Biochemist: A cysteine sits between a glutamate and a tyrosine in a helix at the binding site of our target, a CdiI immunity protein domain-containing protein from Bacillota. The binder is a nanobody.

The target reads: MKEIINENQLINLRYFFECYFNVSANYSELDMIVTEYKENESKEYIEGLKSEIELILKINDIELMNNFIKKYAMRNMKYNKIIELLHHIKNNI

The starting nanobody reads: QLQLVESGGGLVQAGGSMRLSCAASRNDDIRLMGWHRQAPGKQRELVAKIVGRRTNYADSVKGRFTISRDNTKNTVYLQMNSLKVEDTAVYYCAAMIKGDPDYYWGQGTQVTVSS

Structure prediction before any mutation:
């Protein structure tokens, strides 16, 4: 049976997308956005975001990832681009 | 607790305009304010949101609705122009504050657009 996660386990990732990286942001801004997040949010929330990115990558549920990005980042992304995005965020916060 | 109070709803004829307001009970570094709506028998949907100076709109309202925020009054507005019957819904104010990823919701205000 596939390991199940729900959006309540990804609340910090949702917050990042809704408040920092949404439809009005583009990829050329990503480094600036990550820097702004890192400078404005507490260490506790940054560690929570890292843990949630690790969790969603570990589970690797493609349908969950697609739905999450569409809903909270308000865009459609190819699977490989979602993975690149998540690693970029994790490695730079 | 952050409380959100909507006002400005009511009845309006198609093609008309209406402005909704939502006042927040305190200024707790509100990161996001926005409007959602729910028509009878339908799911609640995003209408507009504002984060800093960045705004986002549902495709169905782009060019007709404008969201704005007055940070000195902790108030967000939704200017609705060229209203259509399909805009009829209960409109809910929403907010997120820094350090709390949960949404805060208002009680809703009815907007009814008659033909």
């Amino acid at each position: 049976m596939k390991e199940i996660i729900n959006e309540n386990q990804l609340i910090n990732l949702r917050y990042f997308f809704e408040c920092y990286f949404n439809v009005s942001a583009n990829y050329s801004e990503l480094d600036m956005i990550v820097t702004e997040y890192k400078e404005n949010e507490s260490k506790e929330y940054i560690e929570g975001l890292k843990s949630e990115i690790e969790l969603i990558l570990k589970i690797n549920d493609i349908e969950l990832m697609n739905n999450f990005i569409k809903k909270y980042a308000m865009r459609n992304m190819k699977y490989n681009k979602i993975i690149e995005l998540l690693h970029h965020i994790k490695n730079n916060i | 607790q952050l409380q959100l109070v909507e006002s400005g709803g009511g009845l309006v004829q198609a093609g008309g305009s209406m402005r909704l307001s939502c006042a927040a009970s305190r200024n707790d570094d509100i990161r996001l304010m926005g409007w959602h709506r729910q028509a009878p028998g339908k799911q609640r949907e995003l209408v507009a949101k504002i984060v800093g100076r960045r705004t986002n709109y549902a495709d169905s309202v782009k060019g007709r609705f404008t969201i704005s925020r007055d940070n000195t009054k902790n108030t967000v507005y939704l200017q609705m122009n060229s209203l259509k019957v399909e805009d009829t819904a209960v409109y809910y104010c929403a907010a997120m504050i820094k350090g709390d990823p949960d949404y805060y919701w208002g009680q809703g205000t009815q907007v009814t657009v008659s033909s």

How do they meet?

Structural biologist: All structures and outcomes here are predictions, and none of these nanobodies has been made or assayed. Numbering is sequential along each chain and follows no antibody scheme. That cysteine is target C19, touched by binder R31 in CDR1, V51 in CDR2 and M96 in CDR3. Each candidate is compared with the incumbent, the best design so far.

Biochemist: Binder R54 in CDR2 forms a salt bridge with target E29. What does R54N do?

Structural biologist: It ranks about the same and is not kept. The asparagine gives up the bridge and rests against target N22, which suggests that this charge pair is dispensable.

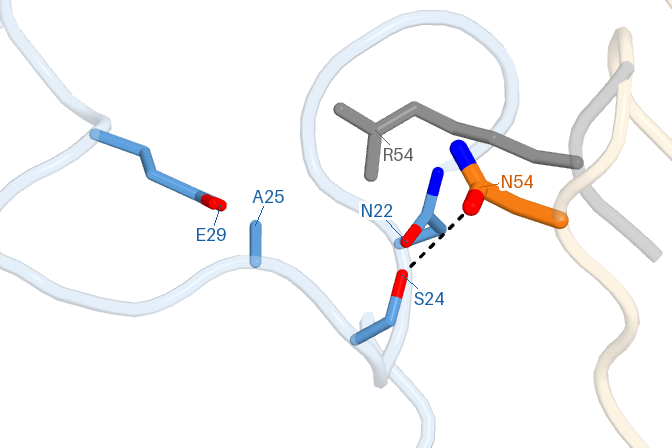
R54N is shown with the old side chain in gray, the new one in orange, and target N22, S24, A25 and E29 in blue. Dashes in these pictures mark polar contacts in a single prediction; a bond that most other predictions lack is treated as absent in the text.

Biochemist: Nearby, binder N56 lies against target V23. What about N56D?

Structural biologist: It is predicted to be tolerated, without displacing the incumbent. The aspartate touches target N22 and V23 and hydrogen-bonds to N22 and S24, including the S24 backbone. Binder Y103 stops packing against target E18. The new bonds may only repay the cost of stripping water from a carboxylate.

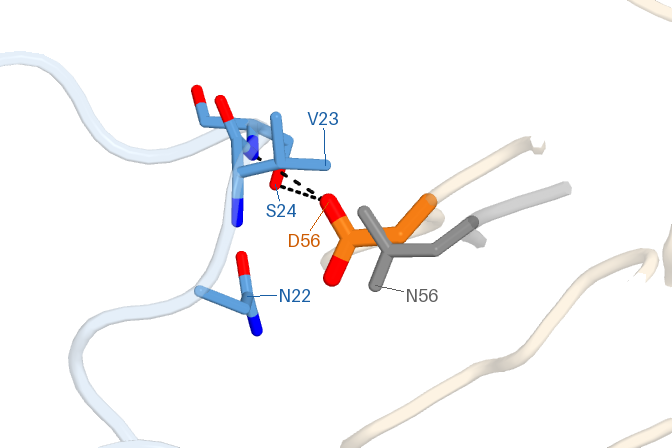
N56D appears beside target N22, V23 and S24.

Biochemist: In CDR3, D102 only grazes target I11 and R14. How does D102E fare?

Structural biologist: Predicted affinity is essentially unchanged, so aspartate stays. The longer glutamate settles against target I11, apparently too small an addition to matter.

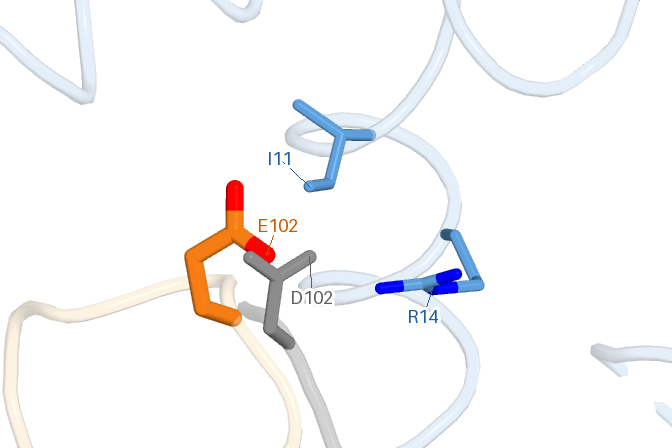
D102E is drawn with target I11 and R14.

Biochemist: Binder P101 sits against target I11 and Y15, and its backbone hydrogen-bonds to target R14. And P101F?

Structural biologist: It ranks level with the incumbent, which remains. The phenylalanine touches target I11, N12, Y15 and Y45, and binder K49 gains a salt bridge to target E18, but the bond to R14 disappears. Gains and losses may cancel.

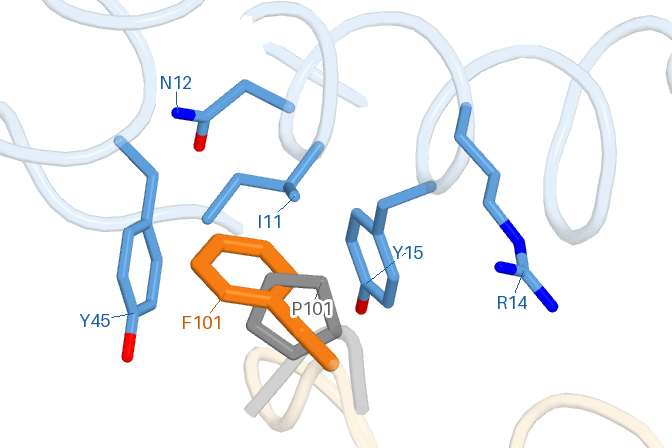
P101F is shown among target I11, N12, R14, Y15 and Y45.

Biochemist: Back to binder N56, on target V23. What happens with N56S?

Structural biologist: The ranking hardly moves, and the mutation is dropped. Serine touches target M74 instead, while binder K49 pairs with target E18 and binder P101 reaches target Y45. Position 56 seems indifferent among these small polar side chains.

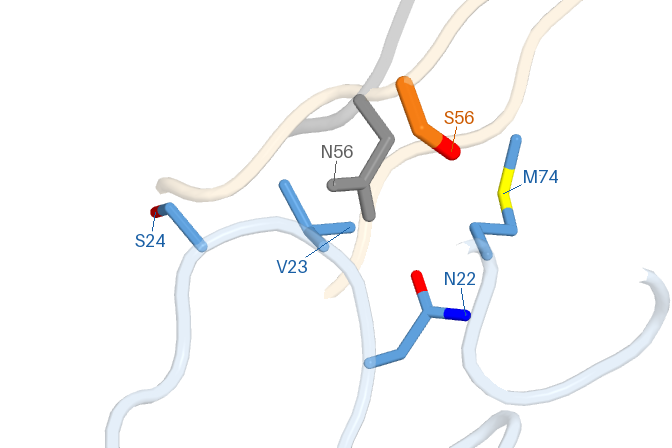
N56S appears with target N22, V23, S24 and M74.

Biochemist: D28 in CDR1 has no lasting contact with the target. What comes of D28I?

Structural biologist: Predicted affinity stays about where it is, as does the incumbent. Isoleucine finds no stable partner either, which probably explains the result. The bridge from binder K49 to target E18 appears again, without evident benefit.

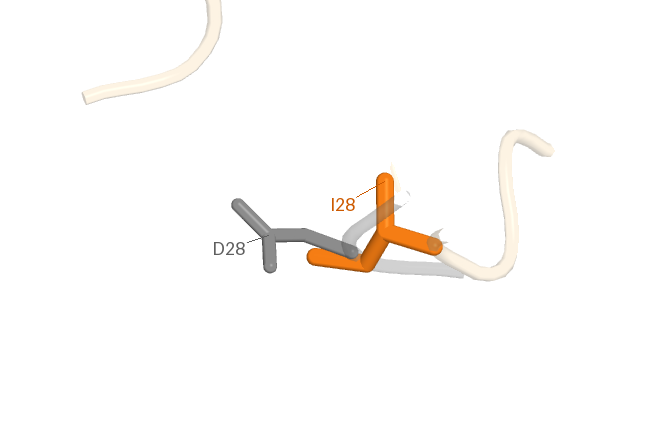
D28I is shown with no target residue near enough to draw.

Biochemist: Y103 in CDR3 leans on target E18 and hydrogen-bonds to it. How about Y103I?

Structural biologist: It is predicted to be tolerated, though it is not adopted. Isoleucine only brushes target R14 and E18, and binder P101 loses its backbone bond to R14. Binder K49 may compensate, since it now bonds to the backbone of target E18 and touches target N22.

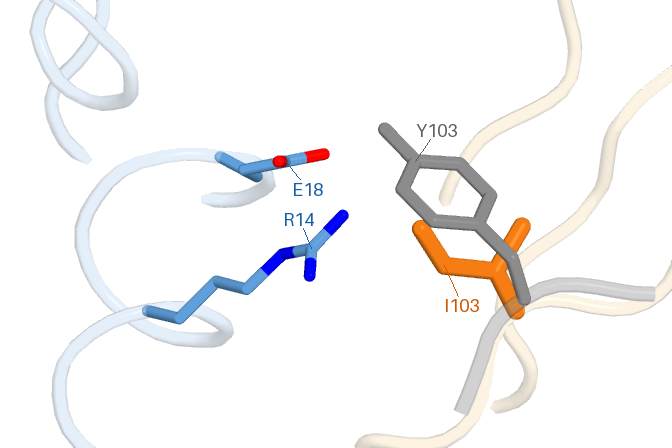
Y103I is drawn beside target R14 and E18.

Biochemist: R53 in CDR2 makes no persistent contact with the target. What does R53G do?

Structural biologist: It ranks much the same and is set aside. Glycine also stays out of contact, although binder R54 picks up target V23 and binder P101 picks up target Y45. The arginine at 53 probably contributes little.

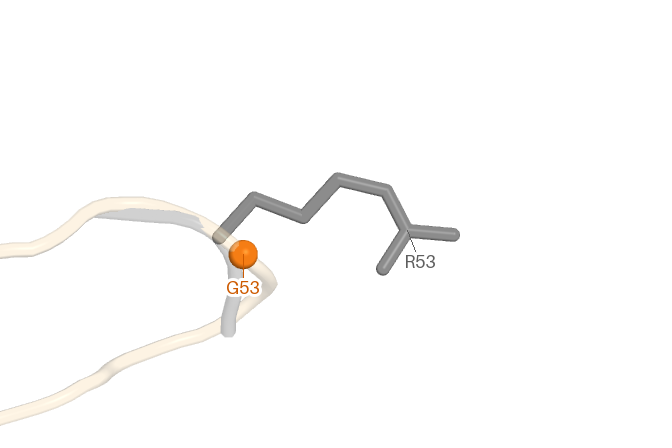
R53G appears with no target residue within drawing range.

Biochemist: The backbone of G99 in CDR3 hydrogen-bonds to target Y45. And G99L?

Structural biologist: Predicted affinity is lower, so glycine stays. The complex cannot be placed reliably, leaving no new contacts to interpret. Perhaps leucine lacks room, or the loop needs backbone angles that favor glycine.

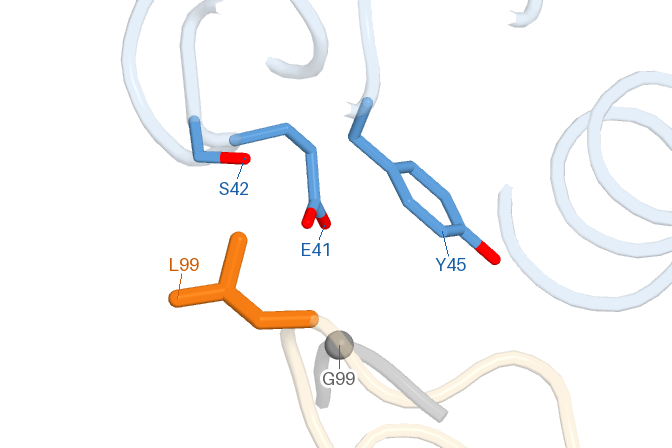
G99L is shown near target E41, S42 and Y45.

Biochemist: Binder K98 lies against target N40 and hydrogen-bonds to its backbone. And K98P?

Structural biologist: It ranks better and becomes the incumbent. Proline itself only skims target Y15, E41 and Y45, but other contacts shift. Binder R31 gains a hydrogen bond to target Y15 and a salt bridge to target E41, and binder K49 bonds to the target E18 backbone. Binder L32 leaves target E18, binder M96 leaves target Y15, and binder G99 loses its bond to target Y45. Proline restricts the backbone, so it may hold CDR3 in a shape that suits the site.

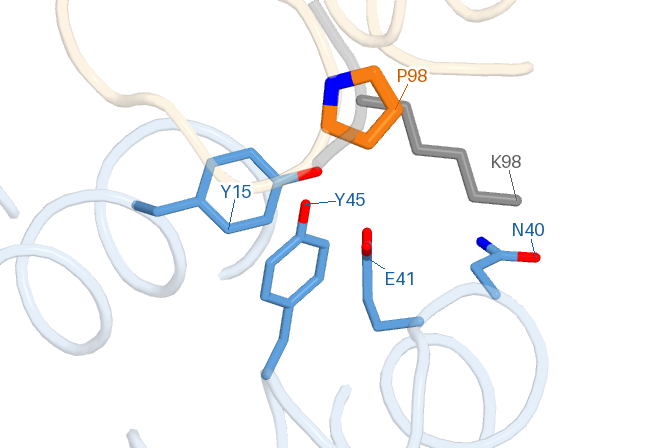
K98P appears with target Y15, N40, E41 and Y45.

Biochemist: With K98P in place, binder M96 rests on target E18. How does M96Y fare?

Structural biologist: It is far inferior by the score and is discarded. No trustworthy arrangement of the complex emerges. My inference is that a large, rigid ring does not fit the space a flexible methionine occupies.

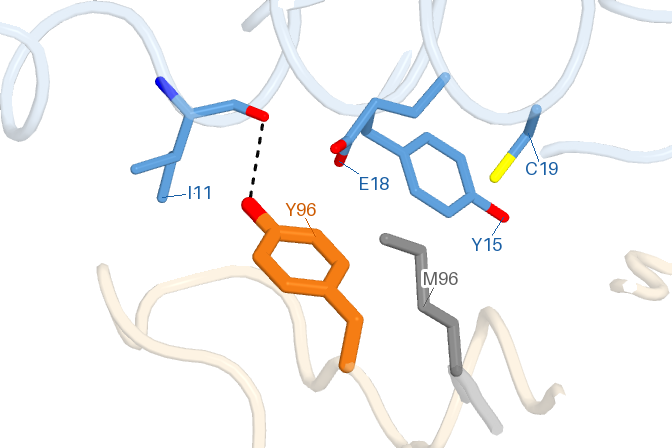
M96Y is drawn with target I11, Y15, E18 and C19.

Biochemist: Take that same methionine on target E18. What about M96L?

Structural biologist: It ranks worse, so the incumbent keeps methionine. The binding geometry is again too uncertain for contacts to explain why. A branched side chain may sit awkwardly in this version of the loop.

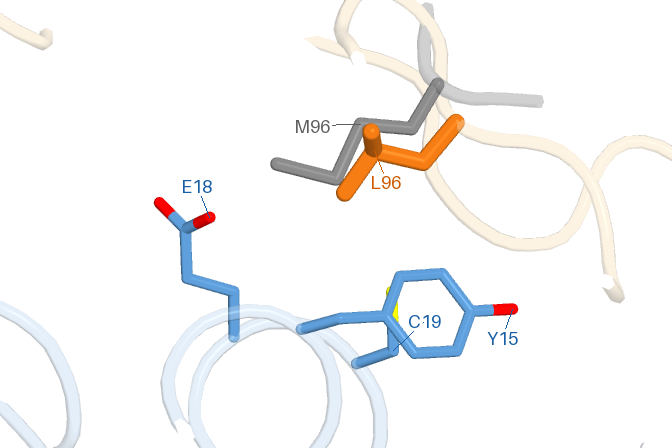
M96L is shown beside target Y15, E18 and C19.

Biochemist: D100 in CDR3 makes only glancing contact with target Y15. What does D100S do?

Structural biologist: It is predicted to be advantageous and joins K98P in the incumbent. Serine merely grazes target I11. Binder R31, however, trades its bonds with target Y15 and E41 for packing on target Y20 and a salt bridge to target E36. Binder L32 returns to target E18, while binder K49 loses its bond there. Removing a negative charge near an acidic surface may help, or the loop may settle differently.

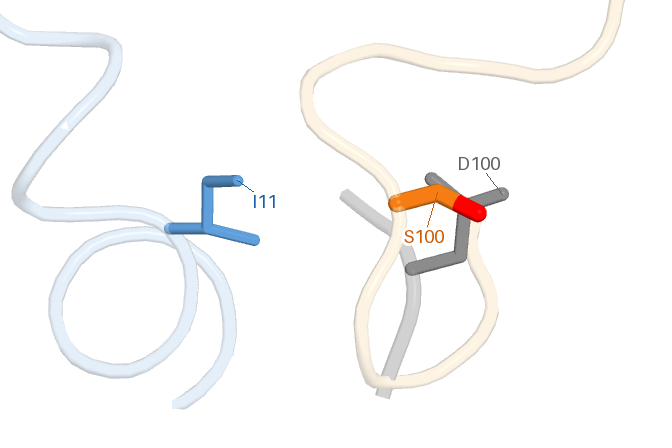
D100S appears next to target I11.

Biochemist: In K98P/D100S, binder M96 touches target R14, Y15, E18 and C19. What does M96L do here?

Structural biologist: Predicted affinity is higher, and the mutation is carried forward. Leucine lies against target Y15 and E18, and binder N56 loses a contact with target M74, so added contacts do not explain the gain. The two M96L candidates differ only by D100S, which suggests that serine lets the loop accommodate leucine. A mutation can change from a predicted cost to a benefit when a nearby residue changes.

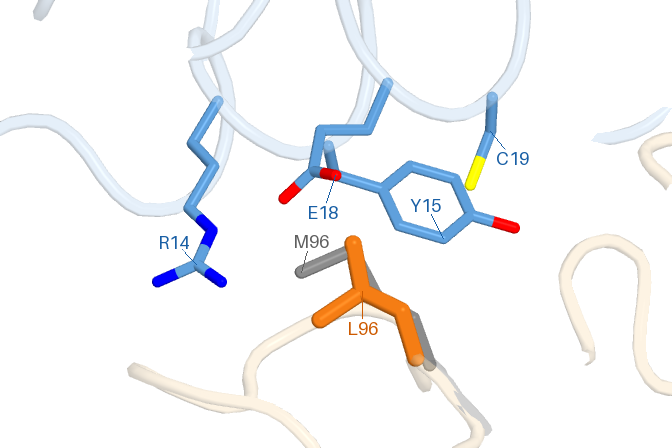
M96L is drawn among target R14, Y15, E18 and C19.

Biochemist: Binder Y103 still touches target E18 and hydrogen-bonds to it. How about Y103V?

Structural biologist: It is predicted to be severely damaging, and tyrosine stays. There is no dependable model of the complex, but valine can offer neither the hydroxyl nor the ring. Since Y103I is tolerated in the starting design, the altered loop may rely more on tyrosine.

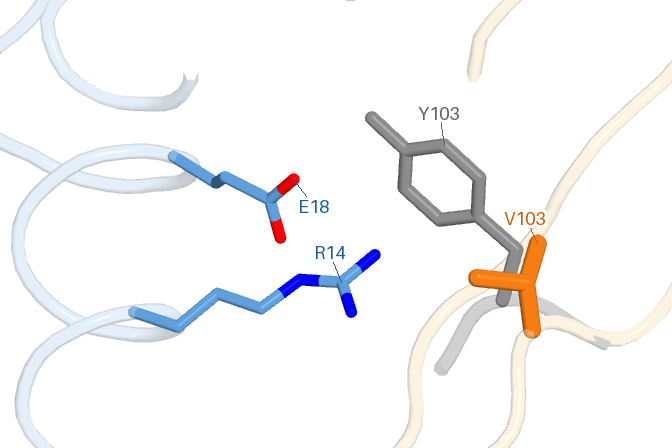
Y103V is shown with target R14 and E18.

Biochemist: And Y103L, replacing that same partner of target E18?

Structural biologist: It ranks far worse and is also rejected, again with no reliable placement. A longer aliphatic chain does not rescue the position. Isoleucine appears only in the starting background, so the effects of side-chain shape and loop context cannot be separated.

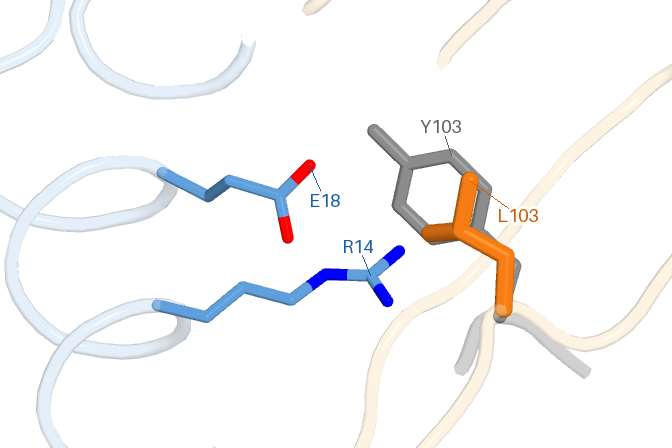
Y103L appears beside target R14 and E18.

Biochemist: V51 in CDR2 rests against target C19. What comes of V51Y?

Structural biologist: It ranks about equal, and the incumbent stands. Tyrosine keeps the contact with target C19, adds target N22 and hydrogen-bonds to target S24. There seems to be room for a ring, but the extra contacts bring no predicted gain.

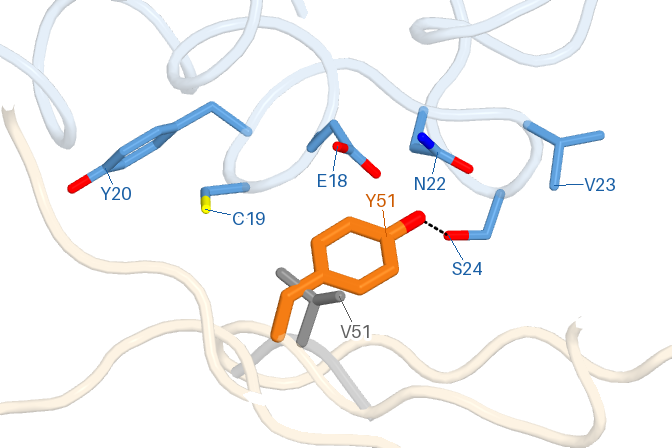
V51Y is drawn with target E18, C19, Y20, N22, V23 and S24.

Biochemist: Where does that leave the design?

Structural biologist: The best overall is M96L/K98P/D100S, which ranks far better than the start and has a confidently predicted interface.

Its sequence is: QLQLVESGGGLVQAGGSMRLSCAASRNDDIRLMGWHRQAPGKQRELVAKIVGRRTNYADSVKGRFTISRDNTKNTVYLQMNSLKVEDTAVYYCAALIPGSPDYYWGQGTQVTVSS

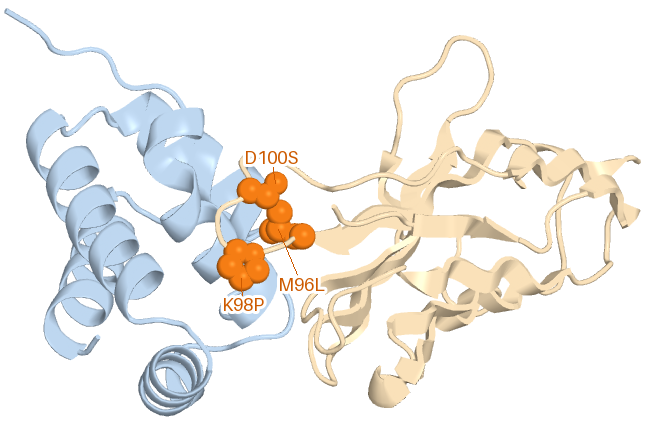
The whole final complex shows the target in pale blue and the binder in pale orange, with the M96L/K98P/D100S side chains as orange spheres.

Biochemist: So what does this target want from a binder?

Structural biologist: The predictions favor covering the target helix from I11 to Y20 with mostly nonpolar side chains. Binder L32 and V51 meet target C19, binder L96 covers target Y15 and E18, binder P98 lies on target Y15 and Y45, and binder P101 on target I11. Polar contacts accompany these: binder Y103 bonds to target E18, binder R31 to target E36 and the C19 backbone, and binder D102 to target R14.

The predicted gains all come from CDR3: proline at 98, a small neutral serine at 100 and, with that serine present, leucine at 96. The predictions also favor keeping glycine at 99 and tyrosine at 103. They argue against leucine at 99, tyrosine at 96, and valine or leucine at 103 in the final loop. The mutations tried in CDR2 leave predicted affinity about the same even when they add hydrogen bonds, so the fit of CDR3 seems to matter more than a longer list of contacts.